The target was Bcl-2-like protein 2 from Bos taurus.

Target sequence: ATPASAPDTRALVADFVGYKLRQKGYVCGAGPGEGPAADPLHQAMRAAGDEFETRFRRTFSDLAAQLHVTPGSAQQRFTQVSDELFQGGPNWGRLVAFFVFGAALCAESVNKEMEPLVGQVQEWMVAYLETRLADWIHSSGGWAEFTALYGDGALEEARRLREGNWASVRTVLTGAVALGALVTVGAFFASK

Starting binder sequence: MEELAAIFLHFMNFVNTGDQDELAYVVKAMEKYLRKVRRSRKGTRRQRRRLIRLLRRALRILRRAKREGRRLTERELDEMEDLFEEMLRIVSAM

Modelled complex:
């Protein structure tokens, strides 16, 4: 079990961004995001982010490019998109979107040879998480709850239920066939 | 641009999770954005007319799925991808 000390938000952000930059071939060698994640929270966020991007990878890549970030505009664009993303309130899915968006800005910064922005975007992500989102994260069970909802077992079970030949969510719930799976699926969707 | 980007992120979240509350939020956010575009003087008139048509078509797809309480079909997903790509391109040029 992870110690009760606050998870290192900076380490989480660095791991996720590093992981995504390596996926795109922008980083190699030793460093954040390399290899399997030792921290289950880091692995859960990587998995959630990969799932988030499954369907619209090309359009999402185009989104980062279409924002036309410059060193002078990047912070405002990041903050404004983030504020719009959470205007209706936070949930874990929106938090995953926030991480994926931040990583996409970092990738675009590398692509445009503005590498110093990578560190700056990460700092903006950390600041946003620790100021605007901290109370919600705490009241929602903290990163431990995220790890439970998005850990490999939980995501695999949710994917299995979505891909199964089931008539409706209502039918599955009334059937109560896999109690652990129903609890996991319910918590997964309800925490949104 | 930031509004449309956020709408797209919410849409991706809905596609990934199937969360009907997220779909309802996307519909409301897109309706609000459509009203803003209709009142705007940004870009050319041709750009604004095209954007309005794309938003209305996207809303038809999303409203139908919302009424039926369902995820999008593969055909609807392909169409939504094309719509978002074009909307983002137009707004970027404005």
């Amino acid at each position: 079990a992870t110690p009760a000390s606050a998870p290192d938000t900076r380490a989480l952000v660095a791991d996720f961004v590093g992981y995504k930059l390596r996926q795109k071939g922008y980083v190699c060698g030793a460093g954040p995001g390399e290899g399997p994640a030792a921290d289950p929270l880091h692995q859960a966020m990587r998995a959630a982010g990969d799932e988030f991007e499954t369907r619209f990878r090309r359009t999402f890549s185009d989104l980062a490019a279409q924002l036309h970030v410059t060193p002078g505009s990047a912070q405002q664009r990041f903050t404004q998109v983030s504020d719009e993303l959470f205007q209706g309130g936070p949930n874990w899915g929106r938090l995953v979107a926030f991480f994926v968006f931040g990583a996409a800005l970092c990738a675009e910064s590398v692509n445009k040879e503005m590498e110093p922005l990578v560190g700056q975007v990460q700092e903006w992500m950390v600041a946003y998480l620790e100021t605007r989102l901290a109370d919600w994260i705490h009241s929602s069970g903290g990163w431990a709850e995220f790890t439970a909802l998005y850990g490999d077992g939980a995501l695999e079970e949710a994917r299995r239920l979505r891909e199964g030949n089931w008539a409706s969510v209502r039918t599955v719930l009334t059937g109560a066939v896999a109690l652990g799976a129903l609890v996991t699926v319910g918590a997964f969707f309800a925490s949104k | 641009m930031e509004e449309l980007a956020a709408i797209f992120l919410h849409f991706m979240n809905f596609v990934n999770t199937g969360d009907q509350d997220e779909l309802a939020y996307v519909v409301k956010a897109m309706e609000k954005y459509l009203r803003k575009v209709r009142r705007s003087r940004k870009g050319t008139r041709r750009q604004r007319r095209r954007l309005i048509r794309l938003l209305r078509r996207a809303l038809r797809i999303l409203r139908r799925a919302k009424r039926e309480g369902r995820r999008l079909t593969e055909r609807e997903l392909d169409e939504m991808e094309d719509l978002f790509e074009e909307m983002l391109r137009i707004v970027s040029a404005m």

All structures and binding effects described here were computed predictions, not laboratory measurements.

## Mutant 1

The starting binder, the first template, was mutated from E to S at position 85. The glutamate had formed a salt bridge with target R58 and a hydrogen bond with T59, but lay near the target's acidic D62. The modelled interaction became stronger, and this mutant became the template. Serine only grazed T59, so relief of charge repulsion may have outweighed the lost bonds.

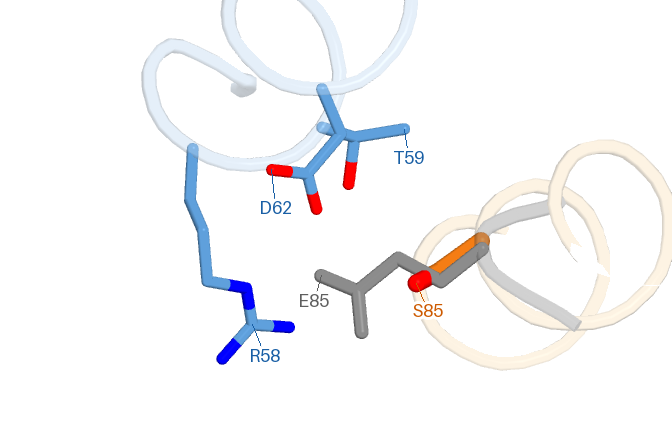
E to S at position 85, with the old side chain gray, the new one orange, and target R58, T59 and D62 blue. Each close-up shows one of several predicted models, with close polar atoms joined by dashes; only those that persist from model to model count as bonds in the text.

## Mutant 2

L to S at position 88 replaced a leucine that rested against target L63. The predicted interaction weakened greatly. Serine scarcely reached target L63 and Q66, suggesting that this patch needed a larger, nonpolar partner.

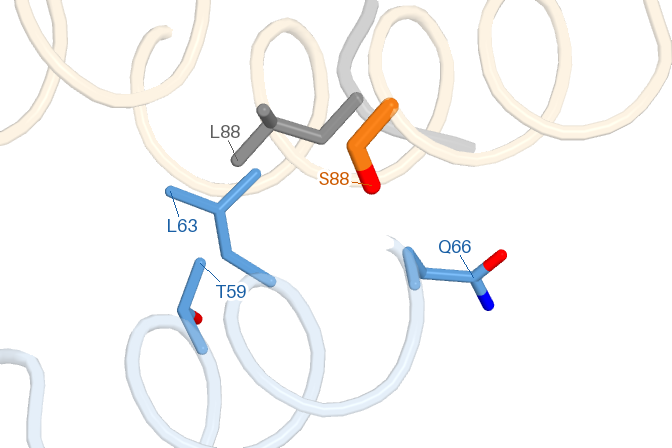
L to S at position 88, beside target T59, L63 and Q66.

## Mutant 3

In the binder's first helix, N to Q at position 16 lengthened a side chain touching target F52. The result was a weaker modelled interaction. Glutamine instead met target E51 and hydrogen-bonded to R162. Binder L77 and L88 lost their hydrophobic contacts, a possible indirect cause.

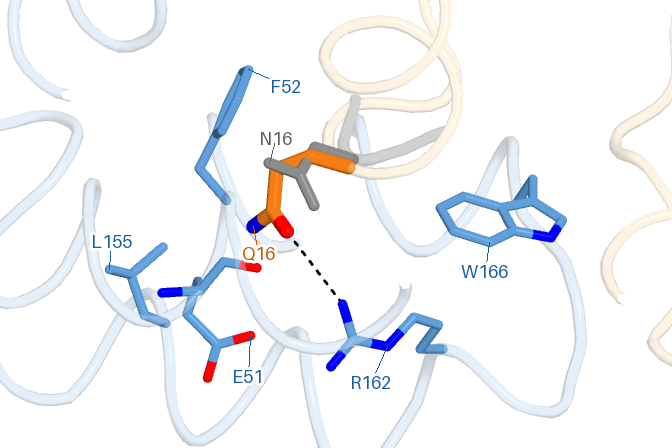
N to Q at position 16, with target E51, F52 and R162.

## Mutant 4

N to H at position 16 replaced the same asparagine beside target F52. Predicted strength was essentially unchanged, and the template was retained. Histidine kept the F52 contact, reached target V183 and hydrogen-bonded to E51, but these additions brought no evident benefit.

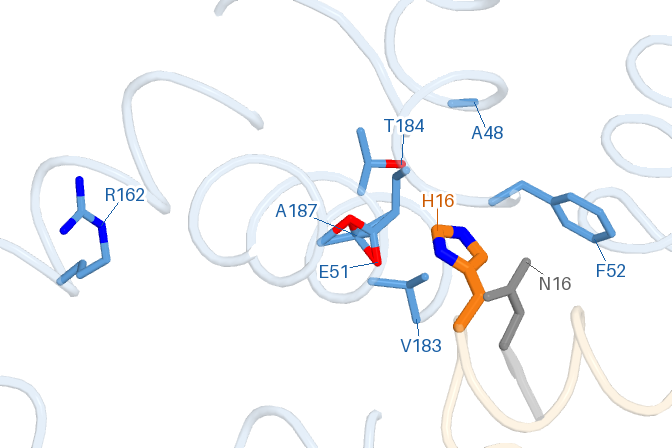
N to H at position 16, near target E51, F52 and V183.

## Mutant 5

This mutant combined F to L at position 11, N to Q at position 16, K to R at position 32 and L to E at position 77. On the target, the old residues had respectively touched F56, F52, Q87 (faintly), and both R55 and F56. The modelled interaction grew slightly stronger, and all four mutations were carried forward.

Binder L11 and R32 kept similar contacts, while Q16 moved to target E51. Binder E77 formed a salt bridge with target R55 as binder E74, D78 and E81 lost theirs. No mutation could be credited individually, and Q16 alone had been unfavorable.

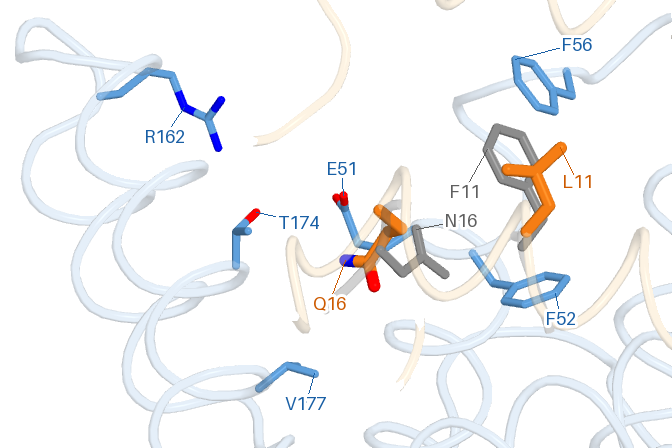
N to Q at position 16 and F to L at position 11, with target E51, F52 and F56.

## Mutant 6

Y to D at position 25 removed a ring in the binder's second helix that lay against target G88. This weakened the modelled interaction. Aspartate formed a salt bridge with target R94, which in this template apparently did not compensate for the lost packing.

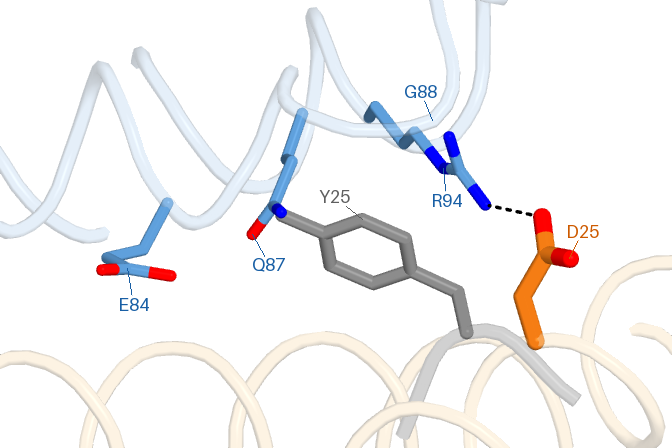
Y to D at position 25, near target G88 and R94.

## Mutant 7

H to L at position 10, A to R at position 29 and L to F at position 88 were introduced together. The histidine had contacted target L85 and R94, hydrogen-bonding to the L85 backbone. The alanine had no consistent partner, and the leucine touched target L63. A slightly stronger predicted interaction made this the template.

Binder L10 still packed against target L85 and R94. Binder R29 formed a salt bridge with target E84 and hydrogen bonds to its backbone and Q87, while binder F88 covered target T59, L63 and Q66. Charge pairing and broader packing could each have helped.

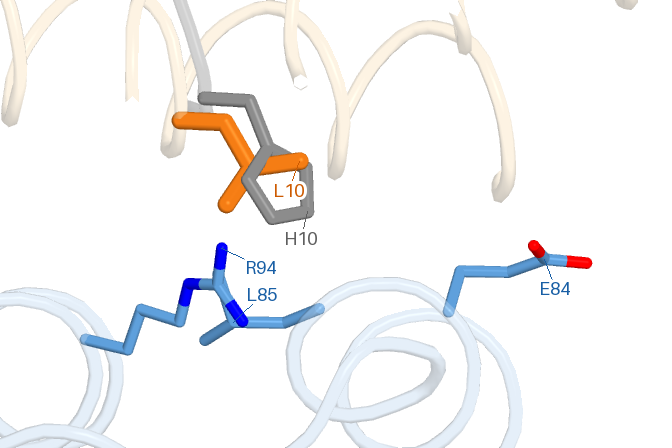
H to L at position 10, with target E84, L85 and R94.

## Mutant 8

Q to Y at position 16 replaced a glutamine that touched target F52 and hydrogen-bonded to E51. The modelled interaction held about level, and the mutation was not kept. Tyrosine lay against target E51, F52 and L182, perhaps trading the hydrogen bond for packing of similar value.

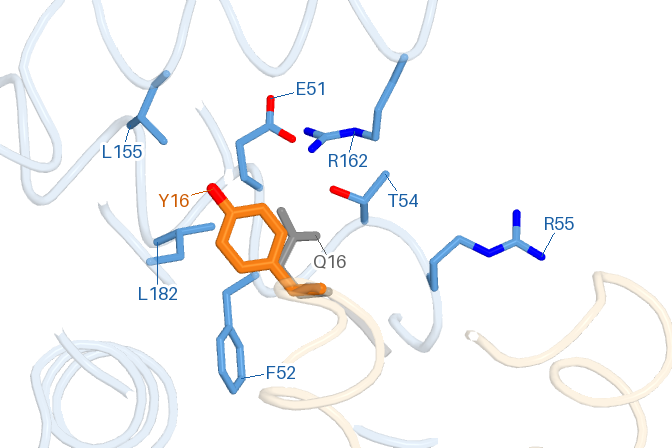
Q to Y at position 16, beside target E51, F52 and L182.

## Mutant 9

E to K at position 81 reversed a charge in the binder's fourth helix. The glutamate had touched target F56, paired with R58 and hydrogen-bonded to T59 and the R58 backbone. Predicted strength hardly changed, so the template stood. Lysine contacted target F56 and R55, bonding to the latter's backbone, which suggested that the acidic group was dispensable.

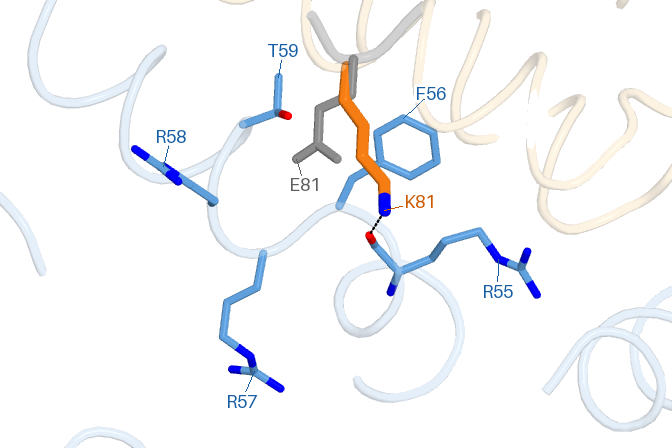
E to K at position 81, with target R55, F56, R58 and T59.

## Mutant 10

The mutations were E to Y at position 2, M to E at position 12, Q to N at position 16 and F to N at position 84. On the target, the glutamate had paired with R77 and touched Q80 and V81, the methionine had met F52 and F60, the glutamine E51 and F52, and the phenylalanine had brushed T59. Together they weakened the modelled interaction.

Tyrosine exchanged the salt bridge for hydrogen bonds to target R77 and Q80. Binder N16 retained only target E51, and binder N84 made marginal contact. Binder E12 sat among target F52, F56 and F60, where burying a charge was a plausible, though not isolated, cost.

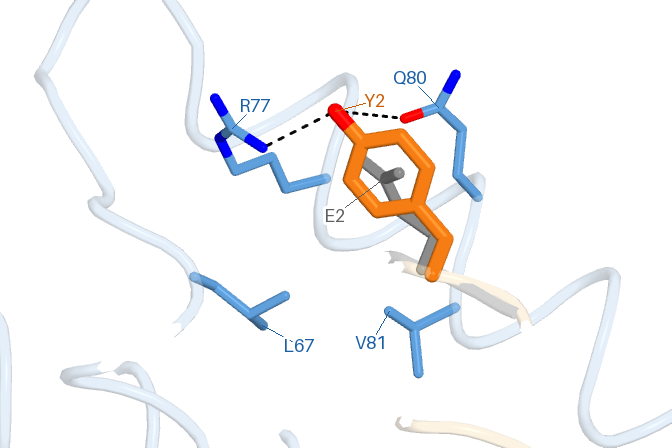
E to Y at position 2, with target L67, R77, Q80 and V81.

## Mutant 11

E to Y at position 2 and Q to N at position 16 were next joined by E to M at position 77 and E to W at position 81. The glutamates had formed salt bridges with target R77, R55 and R58, respectively, and the glutamine had bonded to target E51. The predicted interaction came out weaker.

On the target, tyrosine met Q80, V81 and E84, asparagine met F52, F56 and R170, methionine met R55, and tryptophan met F56 and T59. Losing several charge pairs at once may have mattered, although binder E81 alone had been replaceable.

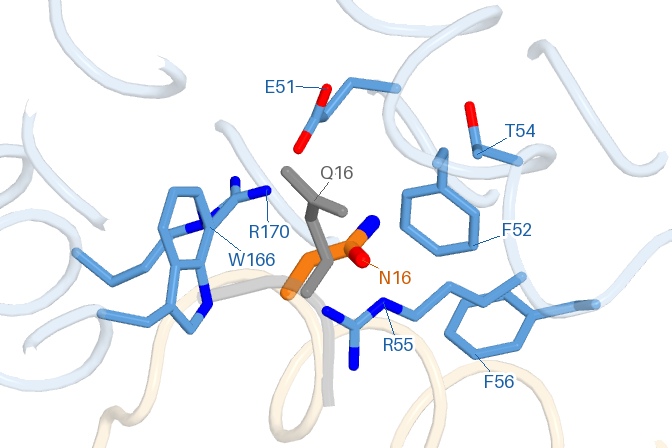
Q to N at position 16, near target E51, F52, F56 and R170.

## Mutant 12

This mutant carried E to M at position 2, L to A at position 10, E to Y at position 77 and S to Q at position 85. The glutamates had paired with target R77 and R55, the leucine had covered target L85 and R94, and the serine had skimmed target T59. The modelled interaction was far weaker.

Methionine and tyrosine still touched their respective arginines but could not form salt bridges, and alanine made no lasting contact. These losses probably outweighed glutamine's new hydrogen bonds to target R58 and D62, though their effects could not be separated.

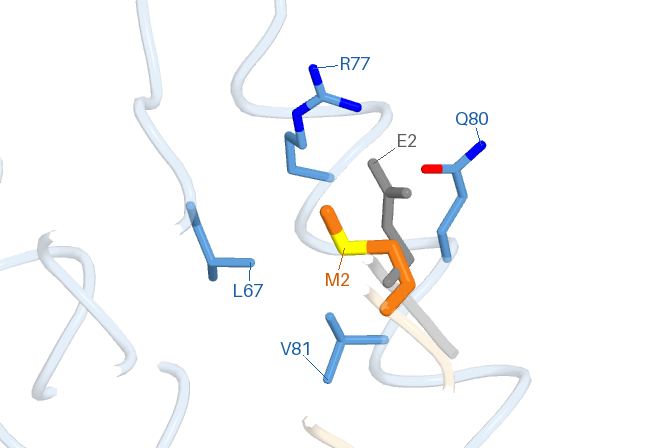
E to M at position 2, beside target L67, R77, Q80 and V81.

## Mutant 13

A to F at position 5 enlarged a residue of the binder's first helix that touched target L63 and V81. The modelled interaction strengthened slightly, and the mutant became the template. The binder shifted, and the ring contacted target F60, L63, A64, L67, V81 and F101, probably filling hydrophobic space that alanine had left open.

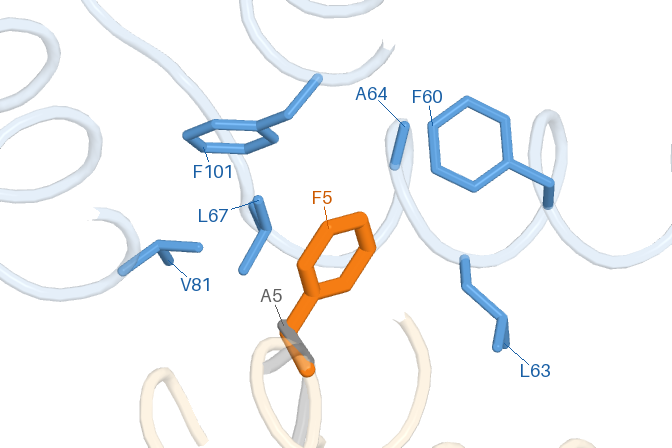
A to F at position 5, among target F60, L63, A64, L67, V81 and F101.

## Mutant 14

E to Q at position 2, F to L at position 88 and S to H at position 92 replaced residues that had, respectively, paired with target R77, touched L63 and hydrogen-bonded to Q66. Predicted strength stayed about the same, and none was retained. On the target, glutamine bonded to Q80, leucine kept L63, and histidine bonded to H68 and the Q66 backbone. The new hydrogen bonds may have offset the lost salt bridge.

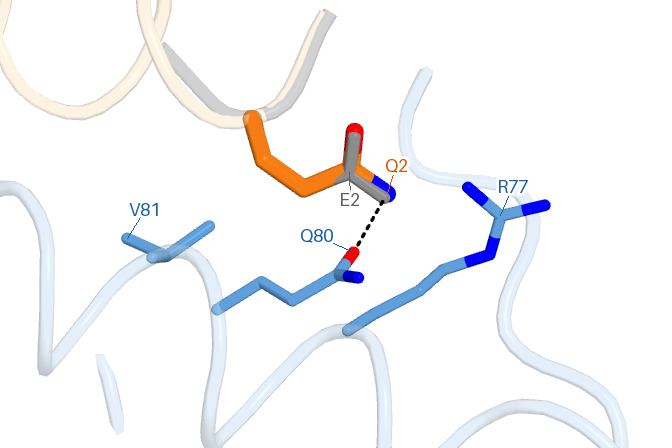
E to Q at position 2, with target R77, Q80 and V81.

## Mutant 15

Y to D at position 25 was repeated on the current template, where tyrosine touched target R94 and hydrogen-bonded to the G88 backbone. The modelled interaction was neither clearly stronger nor weaker, leaving the template in place. Aspartate again paired with target R94. New salt bridges from binder D19 and D21 to target R170 might explain why it was tolerated better than in mutant 6.

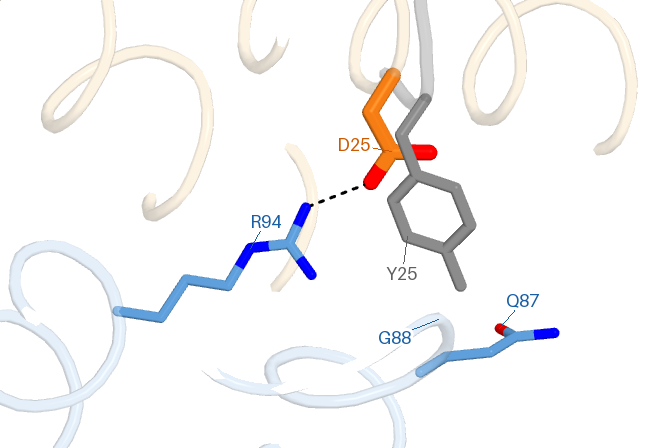
Y to D at position 25, beside target Q87, G88 and R94.

## The resulting design

Mutant 13 was the best overall, combining its mutation with those of mutants 1, 5 and 7. Its interface was confidently predicted, and its modelled interaction was far stronger than the starting binder's.

Final binder sequence: MEELFAIFLLLMNFVQTGDQDELAYVVKRMERYLRKVRRSRKGTRRQRRRLIRLLRRALRILRRAKREGRRLTEREEDEMEDLFSEMFRIVSAM

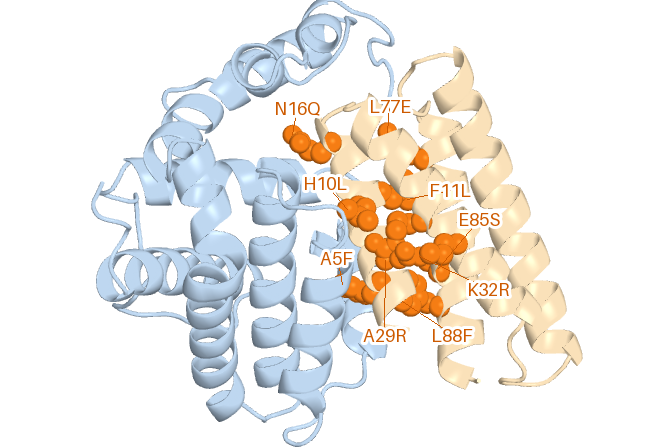
The final complex, with the target pale blue, the binder pale orange and side chains differing from the start as orange spheres.

The predictions favored a nonpolar face on the binder's first helix, where F5, F8, L9, L10 and M12 covered the target groove lined by F52, F56, F60, L63, V81, L85 and F101. Phenylalanine did slightly better than alanine at position 5, and leucine or phenylalanine at position 88 suited target L63. Around this core, binder E2, E22 and E77 paired with target R77, R94 and R55, and binder R29 with target E84, although none of these pairs was tested alone. Position 81 accepted either charge, and no single mutation at position 16 helped.

The predictions argued against serine at position 88 and glutamate at position 85, near target D62. Less certainly, since the evidence came from combined mutations, they disfavored a charge at position 12, a small residue at position 10, and removing several peripheral glutamates together.